# Editing a nanobody against ribonuclease VapC

The nanobody covers a mostly helical face of the bacterial ribonuclease VapC, where aromatic and small hydrophobic side chains lie among polar and charged ones.

Target sequence: MIVVDSYGWIEYFADGPLSDKYQKYITNPEDILTPVIVVYEVYKKVKRERGEKAALVVLAHINQTNIVPLDETLAVKAADVALEFKLPMADAIVYATAIVKNCKVATSDPHFKKLPHVIFVE

Starting nanobody: EVQLVESGGGVVQPGRSLRLSCAASGFFDDDYRMHWVRQAPGKGLEWIGNIGRSGFKVYNPSLKSLVTISRDDSTNTLYLQMNSLRAEDTAIYYCAKLEIEDGGRSEDSDDLYWGKGTLVTVSS

Residues are numbered sequentially along each chain, without an antibody numbering scheme. Each variant makes one edit to the reference, the best design so far. All structures and binding effects here are inferred by computation, not measured.

## Phe56 to Asp

In the binder's CDR2 loop, Phe56 rests against target Gln23 and Thr27. With aspartate there, the variant comes out about level in the prediction, and the reference stands. Asp56 keeps the Gln23 contact, loses Thr27 and sits near the target's negative Asp15. Gains elsewhere, including binder Leu98 against target Phe13 and Val58, may offset the cost.

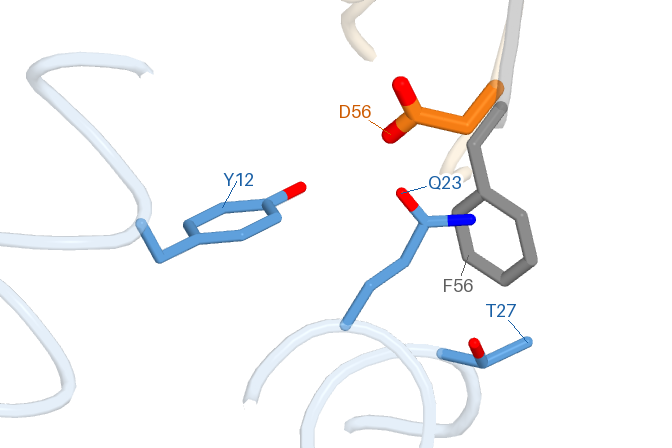
Phe56 to Asp, with the old side chain gray, the new one orange, and target Tyr12, Gln23 and Thr27 blue. Each close-up shows one of several predicted models, with close polar atoms joined by dashes; only those that persist from model to model count as bonds in the text.

## Gly104 to Ser

Serine replaces Gly104, a CDR3 residue that only grazes target Glu49. The prediction hardly moves, and glycine stays. Serine finds no steady partner, so its hydroxyl probably faces water.

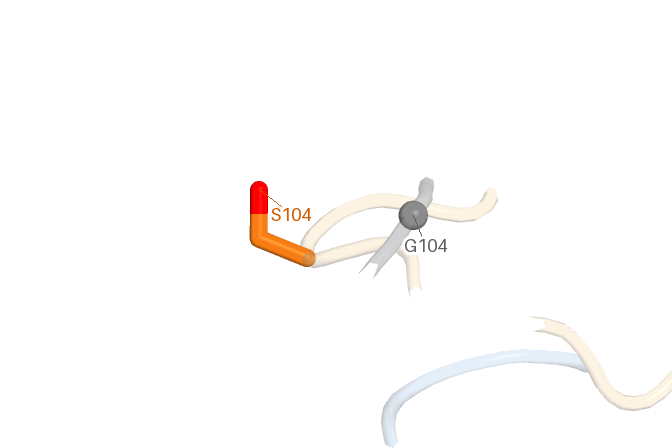
Gly104 to Ser, with the old binder laid onto the new pose and no target residue close enough to draw.

## Asp110 to Glu

Asp110 in CDR3 lies against target Lys53, and glutamate extends its charge by one carbon. The variant roughly ties in silico and is set aside. Glu110 has no steady target contact and binder Tyr113 leaves target Arg50, suggesting that neither contact is decisive alone.

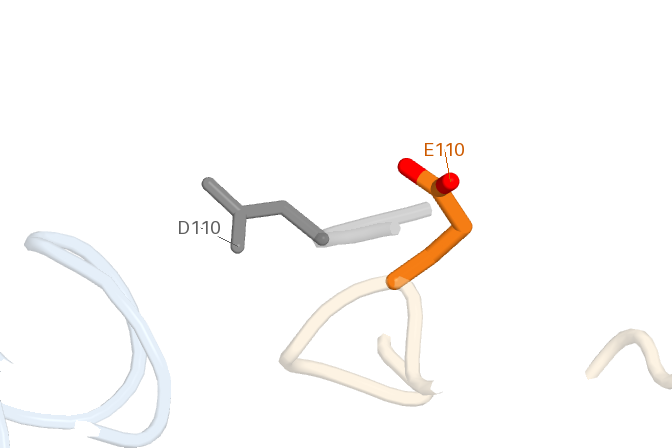
Asp110 to Glu, with the old binder laid onto the new pose and no target residue in drawing range.

## Gly104 to His

Binder Gly104, at the fringe of target Glu49, now becomes histidine. This comes out neither ahead nor behind in the prediction and is not kept. The ring only brushes Glu49, while binder Asp110 and Tyr113 lose their target contacts. The position seems too peripheral to matter much.

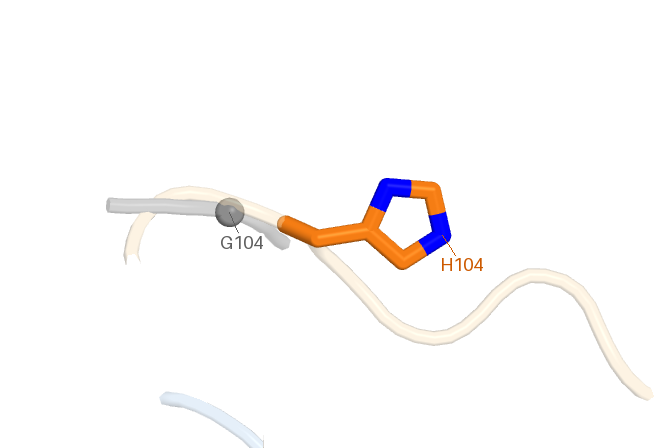
Gly104 to His, with no target residue near enough to show.

## Leu98 to Arg

Leu98 in CDR3 sits against target Ala54 and Val57. Changed to arginine, it underperforms in silico by a wide margin, so leucine stays. The variant has no reliable modelled pose from which to read contacts. A long, charged side chain probably cannot settle into this hydrophobic patch.

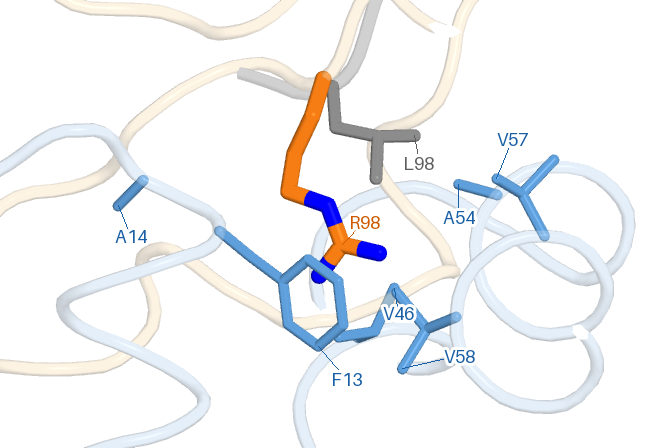
Leu98 to Arg, laid onto the earlier design's pose, among target Phe13, Ala14, Val46, Ala54, Val57 and Val58.

## Glu101 to Tyr

Tyrosine replaces Glu101, a CDR3 residue that skims target Lys45 and Glu49. The variant comes out ahead in the prediction and becomes the reference. Tyr101 makes a backbone hydrogen bond to Glu49. Since that bond does not use the ring, the benefit may come from removing a negative charge near Glu49 and letting the loop settle.

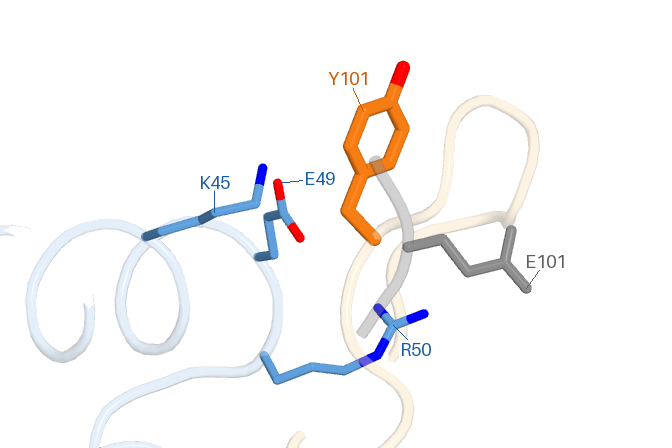
Glu101 to Tyr beside target Lys45, Glu49 and Arg50.

## Ile100 to Leu

Ile100 in CDR3 touches target Phe13 and Val46, and leucine moves its branch outward. The prediction is about even, so isoleucine remains. Leu100 keeps Val46 and trades Phe13 for target Ala14 and Arg50. Binder Leu112 reaches target Ala54, but binder Asp111 loses its salt bridge to target Lys53. Gains and losses appear to cancel.

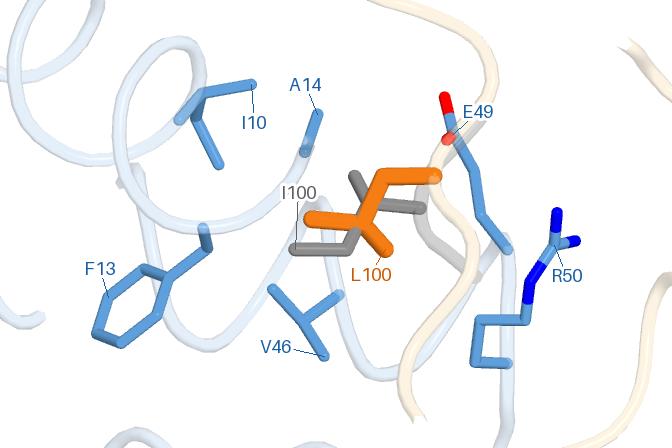
Ile100 to Leu among target Ile10, Phe13, Ala14, Val46, Glu49 and Arg50.

## Phe56 to Asp, with Tyr101

Binder Phe56, still against target Gln23 and Thr27, again becomes aspartate. This time the variant comes out behind in the prediction and is dropped. As before, Asp56 gives up Thr27 and approaches target Asp15, a likely repulsion. The earlier gains at binder Leu98 do not recur, and the salt bridge from binder Asp111 to target Lys53 disappears, which may explain the difference.

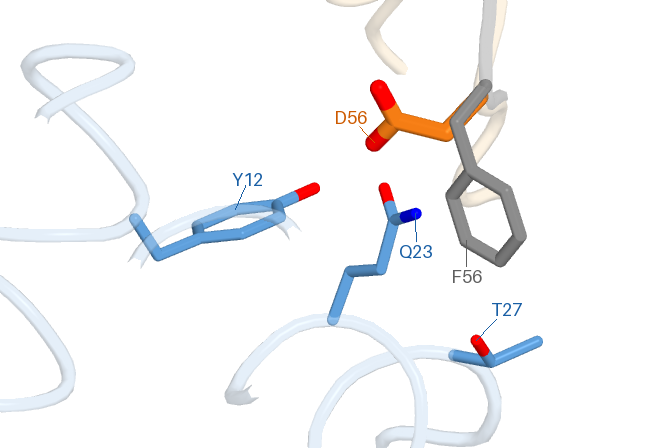
Phe56 to Asp near target Tyr12, Gln23 and Thr27.

## Gly52 to Asp

Gly52 in CDR2 makes only glancing contact with target Asp15. Aspartate here outperforms the reference in silico and is carried forward. Asp52 hydrogen-bonds to target Gln23, and binder Asn60 gains a bond to target Gln64. These apparently outweigh the like charge of nearby target Asp20 and the loss of hydrogen bonds from binder Asn50 and Arg53 to target His61 and Asp15, respectively.

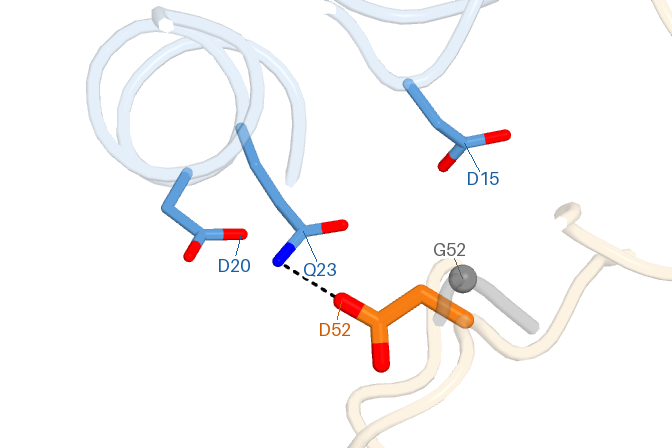
Gly52 to Asp with target Asp15, Asp20 and Gln23.

## Arg53 to Asn

Binder Arg53 in CDR2 has no steady target contact in this reference. Its asparagine variant underperforms in silico, so arginine stays. Asn53 finds no partner either, and binder Asn50 even regains its bond to target His61. The contacts do not explain the result, though a positive charge may help near acidic residues.

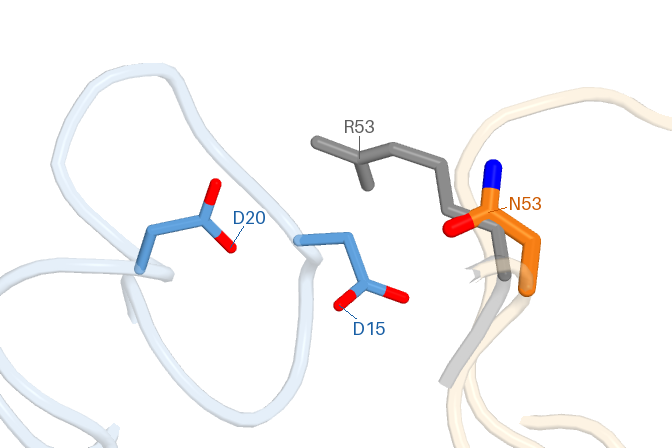
Arg53 to Asn with target Asp15 and Asp20.

## Phe56 to Tyr

Tyrosine adds a hydroxyl to binder Phe56, whose ring lies on target Gln23 and Thr27. In the prediction this variant comes out ahead, making it the new reference. Tyr56 preserves the packing and hydrogen-bonds to Thr27, while binder Asp110 meets target Lys53. A ring with a polar tip seems well suited to this polar stretch of helix.

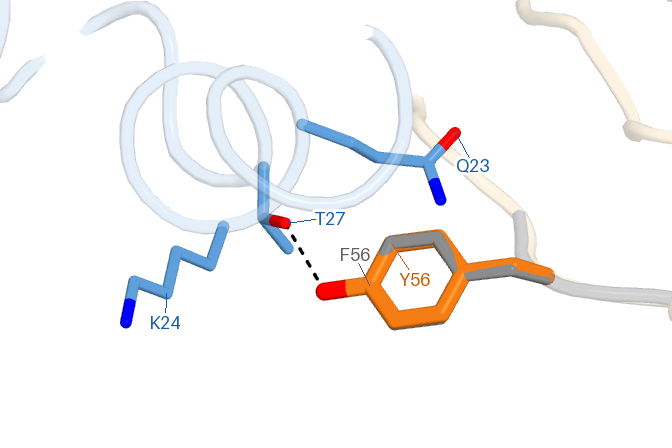
Phe56 to Tyr beside target Gln23, Lys24 and Thr27.

## Ile100 to Leu, with Asp52 and Tyr56

Binder Ile100 now contacts target Phe13, Ala14 and Val46. Leucine in this setting comes out behind in the prediction and is not adopted. It keeps those partners and adds target Arg50, so lost contacts cannot be the reason. Isoleucine's shape may simply fit this version of the interface better.

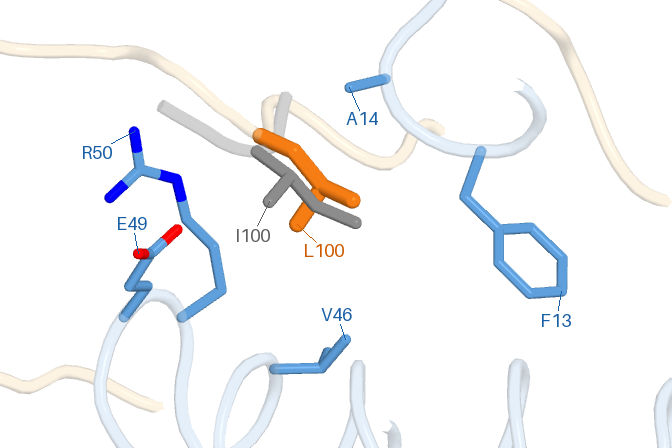
Ile100 to Leu among target Phe13, Ala14, Val46, Glu49 and Arg50.

## Asp52 to Ala

Alanine replaces binder Asp52, which bonds to target Gln23 while sitting near target Asp20. The variant underperforms in silico, and aspartate is retained. Ala52 merely skirts target Asp15 and Gln23. With both glycine and alanine trailing aspartate, the hydrogen bond seems worth the nearby like charge.

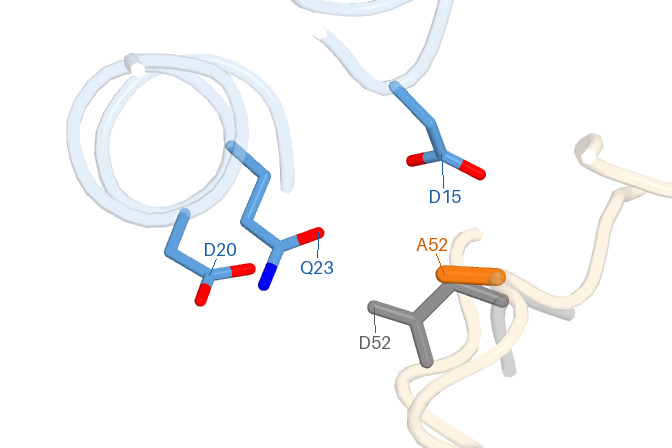
Asp52 to Ala near target Asp15, Asp20 and Gln23.

## Ser54 to Lys

Ser54 in CDR2, which has no consistent target partner, becomes lysine. The result is roughly a draw in the prediction, leaving the reference unchanged. Lys54 does form a salt bridge with target Asp20, but competition from water probably limits its value.

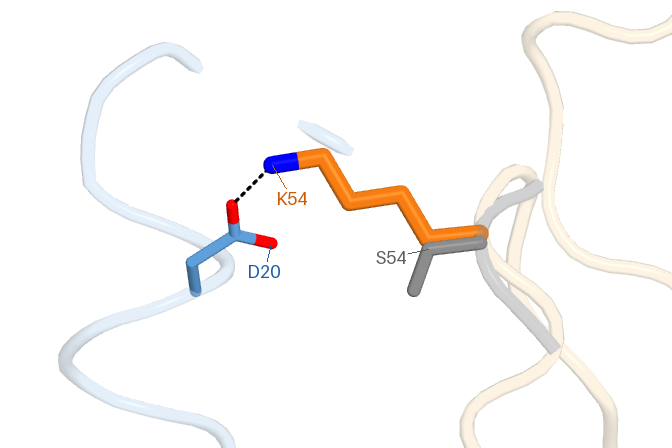
Ser54 to Lys with target Asp20.

## Leu98 to Ile

Binder Leu98, against target Ala54 and Val57, is swapped for its isomer isoleucine. The variant comes out far behind in the prediction and is discarded. Ile98 holds Val57 but loses Ala54, while binder Val58 and Tyr113 part from target Tyr12 and Arg50. Hydrophobicity alone seems insufficient: branching next to the backbone may change how the whole binder sits.

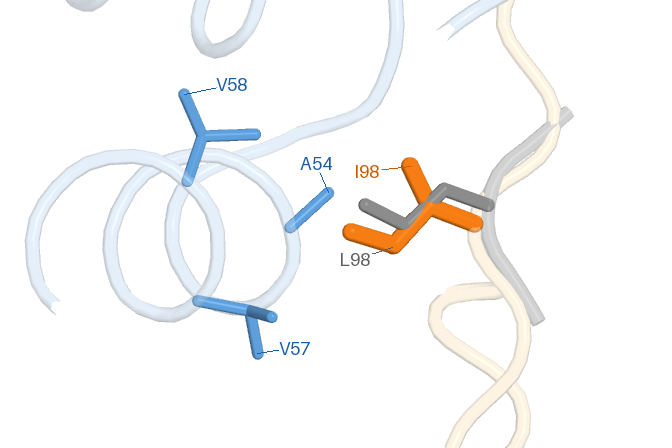
Leu98 to Ile beside target Ala54, Val57 and Val58.

## Tyr32 to Leu

Tyr32 in CDR1 lightly brushes target Ala14 and Asp15. With leucine instead, the design underperforms heavily in silico, so tyrosine stays. Leu32 grazes only Asp15, and binder Val58 and Tyr113 again lose target Tyr12 and Arg50. Tyrosine's own faint contacts hardly explain so large an effect; it may brace the binding loops.

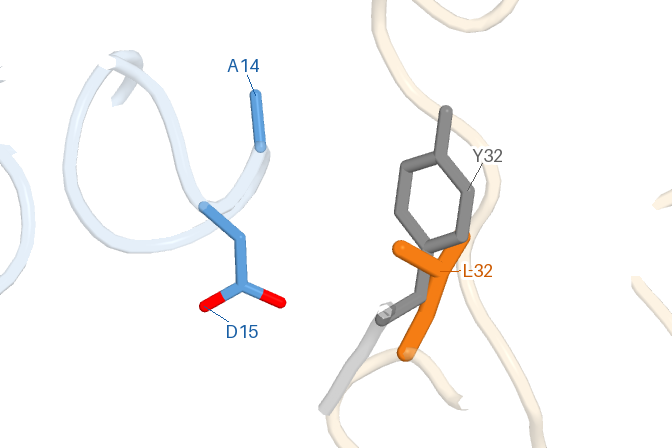
Tyr32 to Leu near target Ala14 and Asp15.

## Tyr56 to His

Binder Tyr56 covers target Gln23 and Thr27 and hydrogen-bonds to the latter. Histidine comes out behind in the prediction, and the reference holds. His56 touches only Gln23, and binder Asp52 loses its bond to that residue. The smaller ring probably lacks the reach for Thr27.

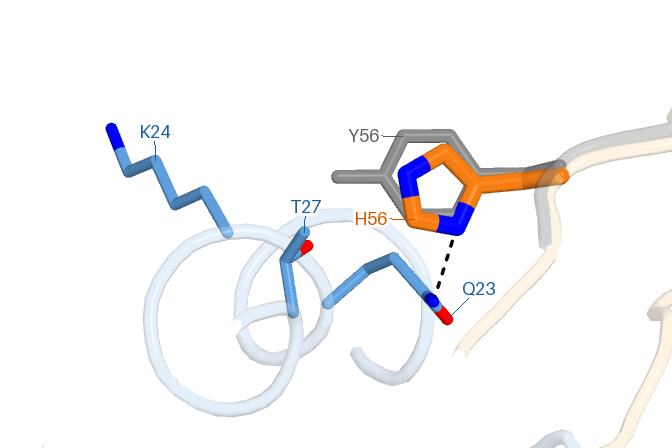
Tyr56 to His with target Gln23, Lys24 and Thr27.

## Glu99 to Asp

Glu99 in CDR3 makes a backbone hydrogen bond to target Arg50. Shortened to aspartate, it underperforms in silico, and the edit is left out. The bond survives, so the contacts offer no explanation. Aspartate may favor a different loop shape.

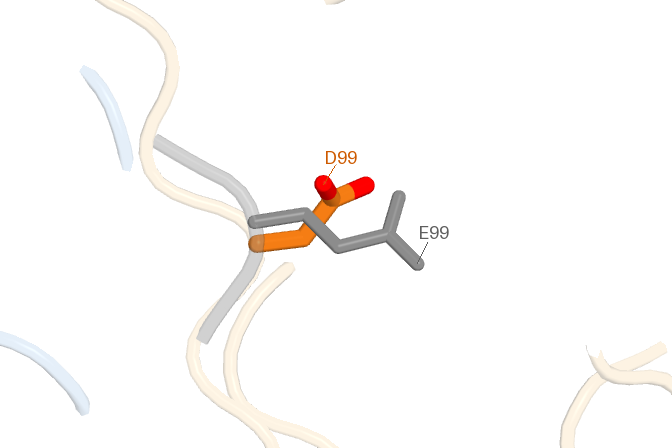
Glu99 to Asp, with no target residue close enough to appear.

## The design with Asp52, Tyr56 and Tyr101

The best design carries Gly52 to Asp, Phe56 to Tyr and Glu101 to Tyr. It comes out far ahead of the start in the prediction, with a confidently modelled interface.

Final sequence: EVQLVESGGGVVQPGRSLRLSCAASGFFDDDYRMHWVRQAPGKGLEWIGNIDRSGYKVYNPSLKSLVTISRDDSTNTLYLQMNSLRAEDTAIYYCAKLEIYDGGRSEDSDDLYWGKGTLVTVSS

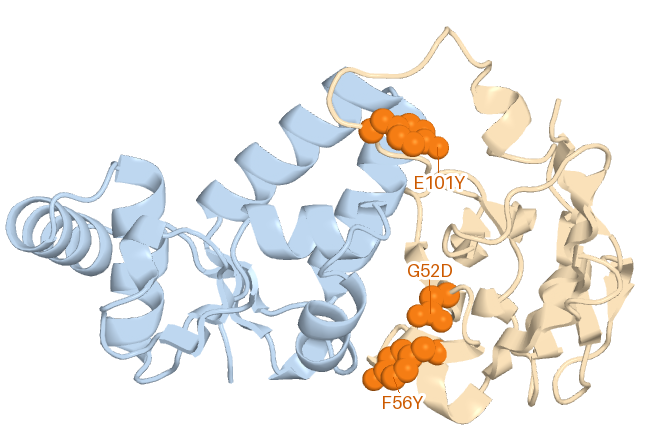
The final complex, with the target pale blue, the binder pale orange and the side chains that differ from the start as orange spheres.

## What VapC wants from a binder

The predictions favor a closely fitted hydrophobic center: leucine at binder position 98 against target Ala54 and Val57, and isoleucine at 100 against target Phe13, Ala14 and Val46. Around it, binder Arg33 pairs with target Asp15, and framework residues including Trp47 and Trp114 cover the target helix from Lys53 to Gln64, though no variant tests them.

Near target Gln23 and Thr27, the predictions favor hydrogen bonding from aspartate at binder position 52 and tyrosine at 56. They also prefer tyrosine over glutamate at 101, beside target Glu49, and favor keeping binder Tyr32, Arg53 and Glu99, whose value their contacts do not reveal.

The edits to avoid most are charge or altered branching at binder position 98 and loss of the ring at 32, followed by smaller side chains at 56. The substitutions tried at 54, 104 and 110 leave predicted binding about the same, even when one adds a salt bridge.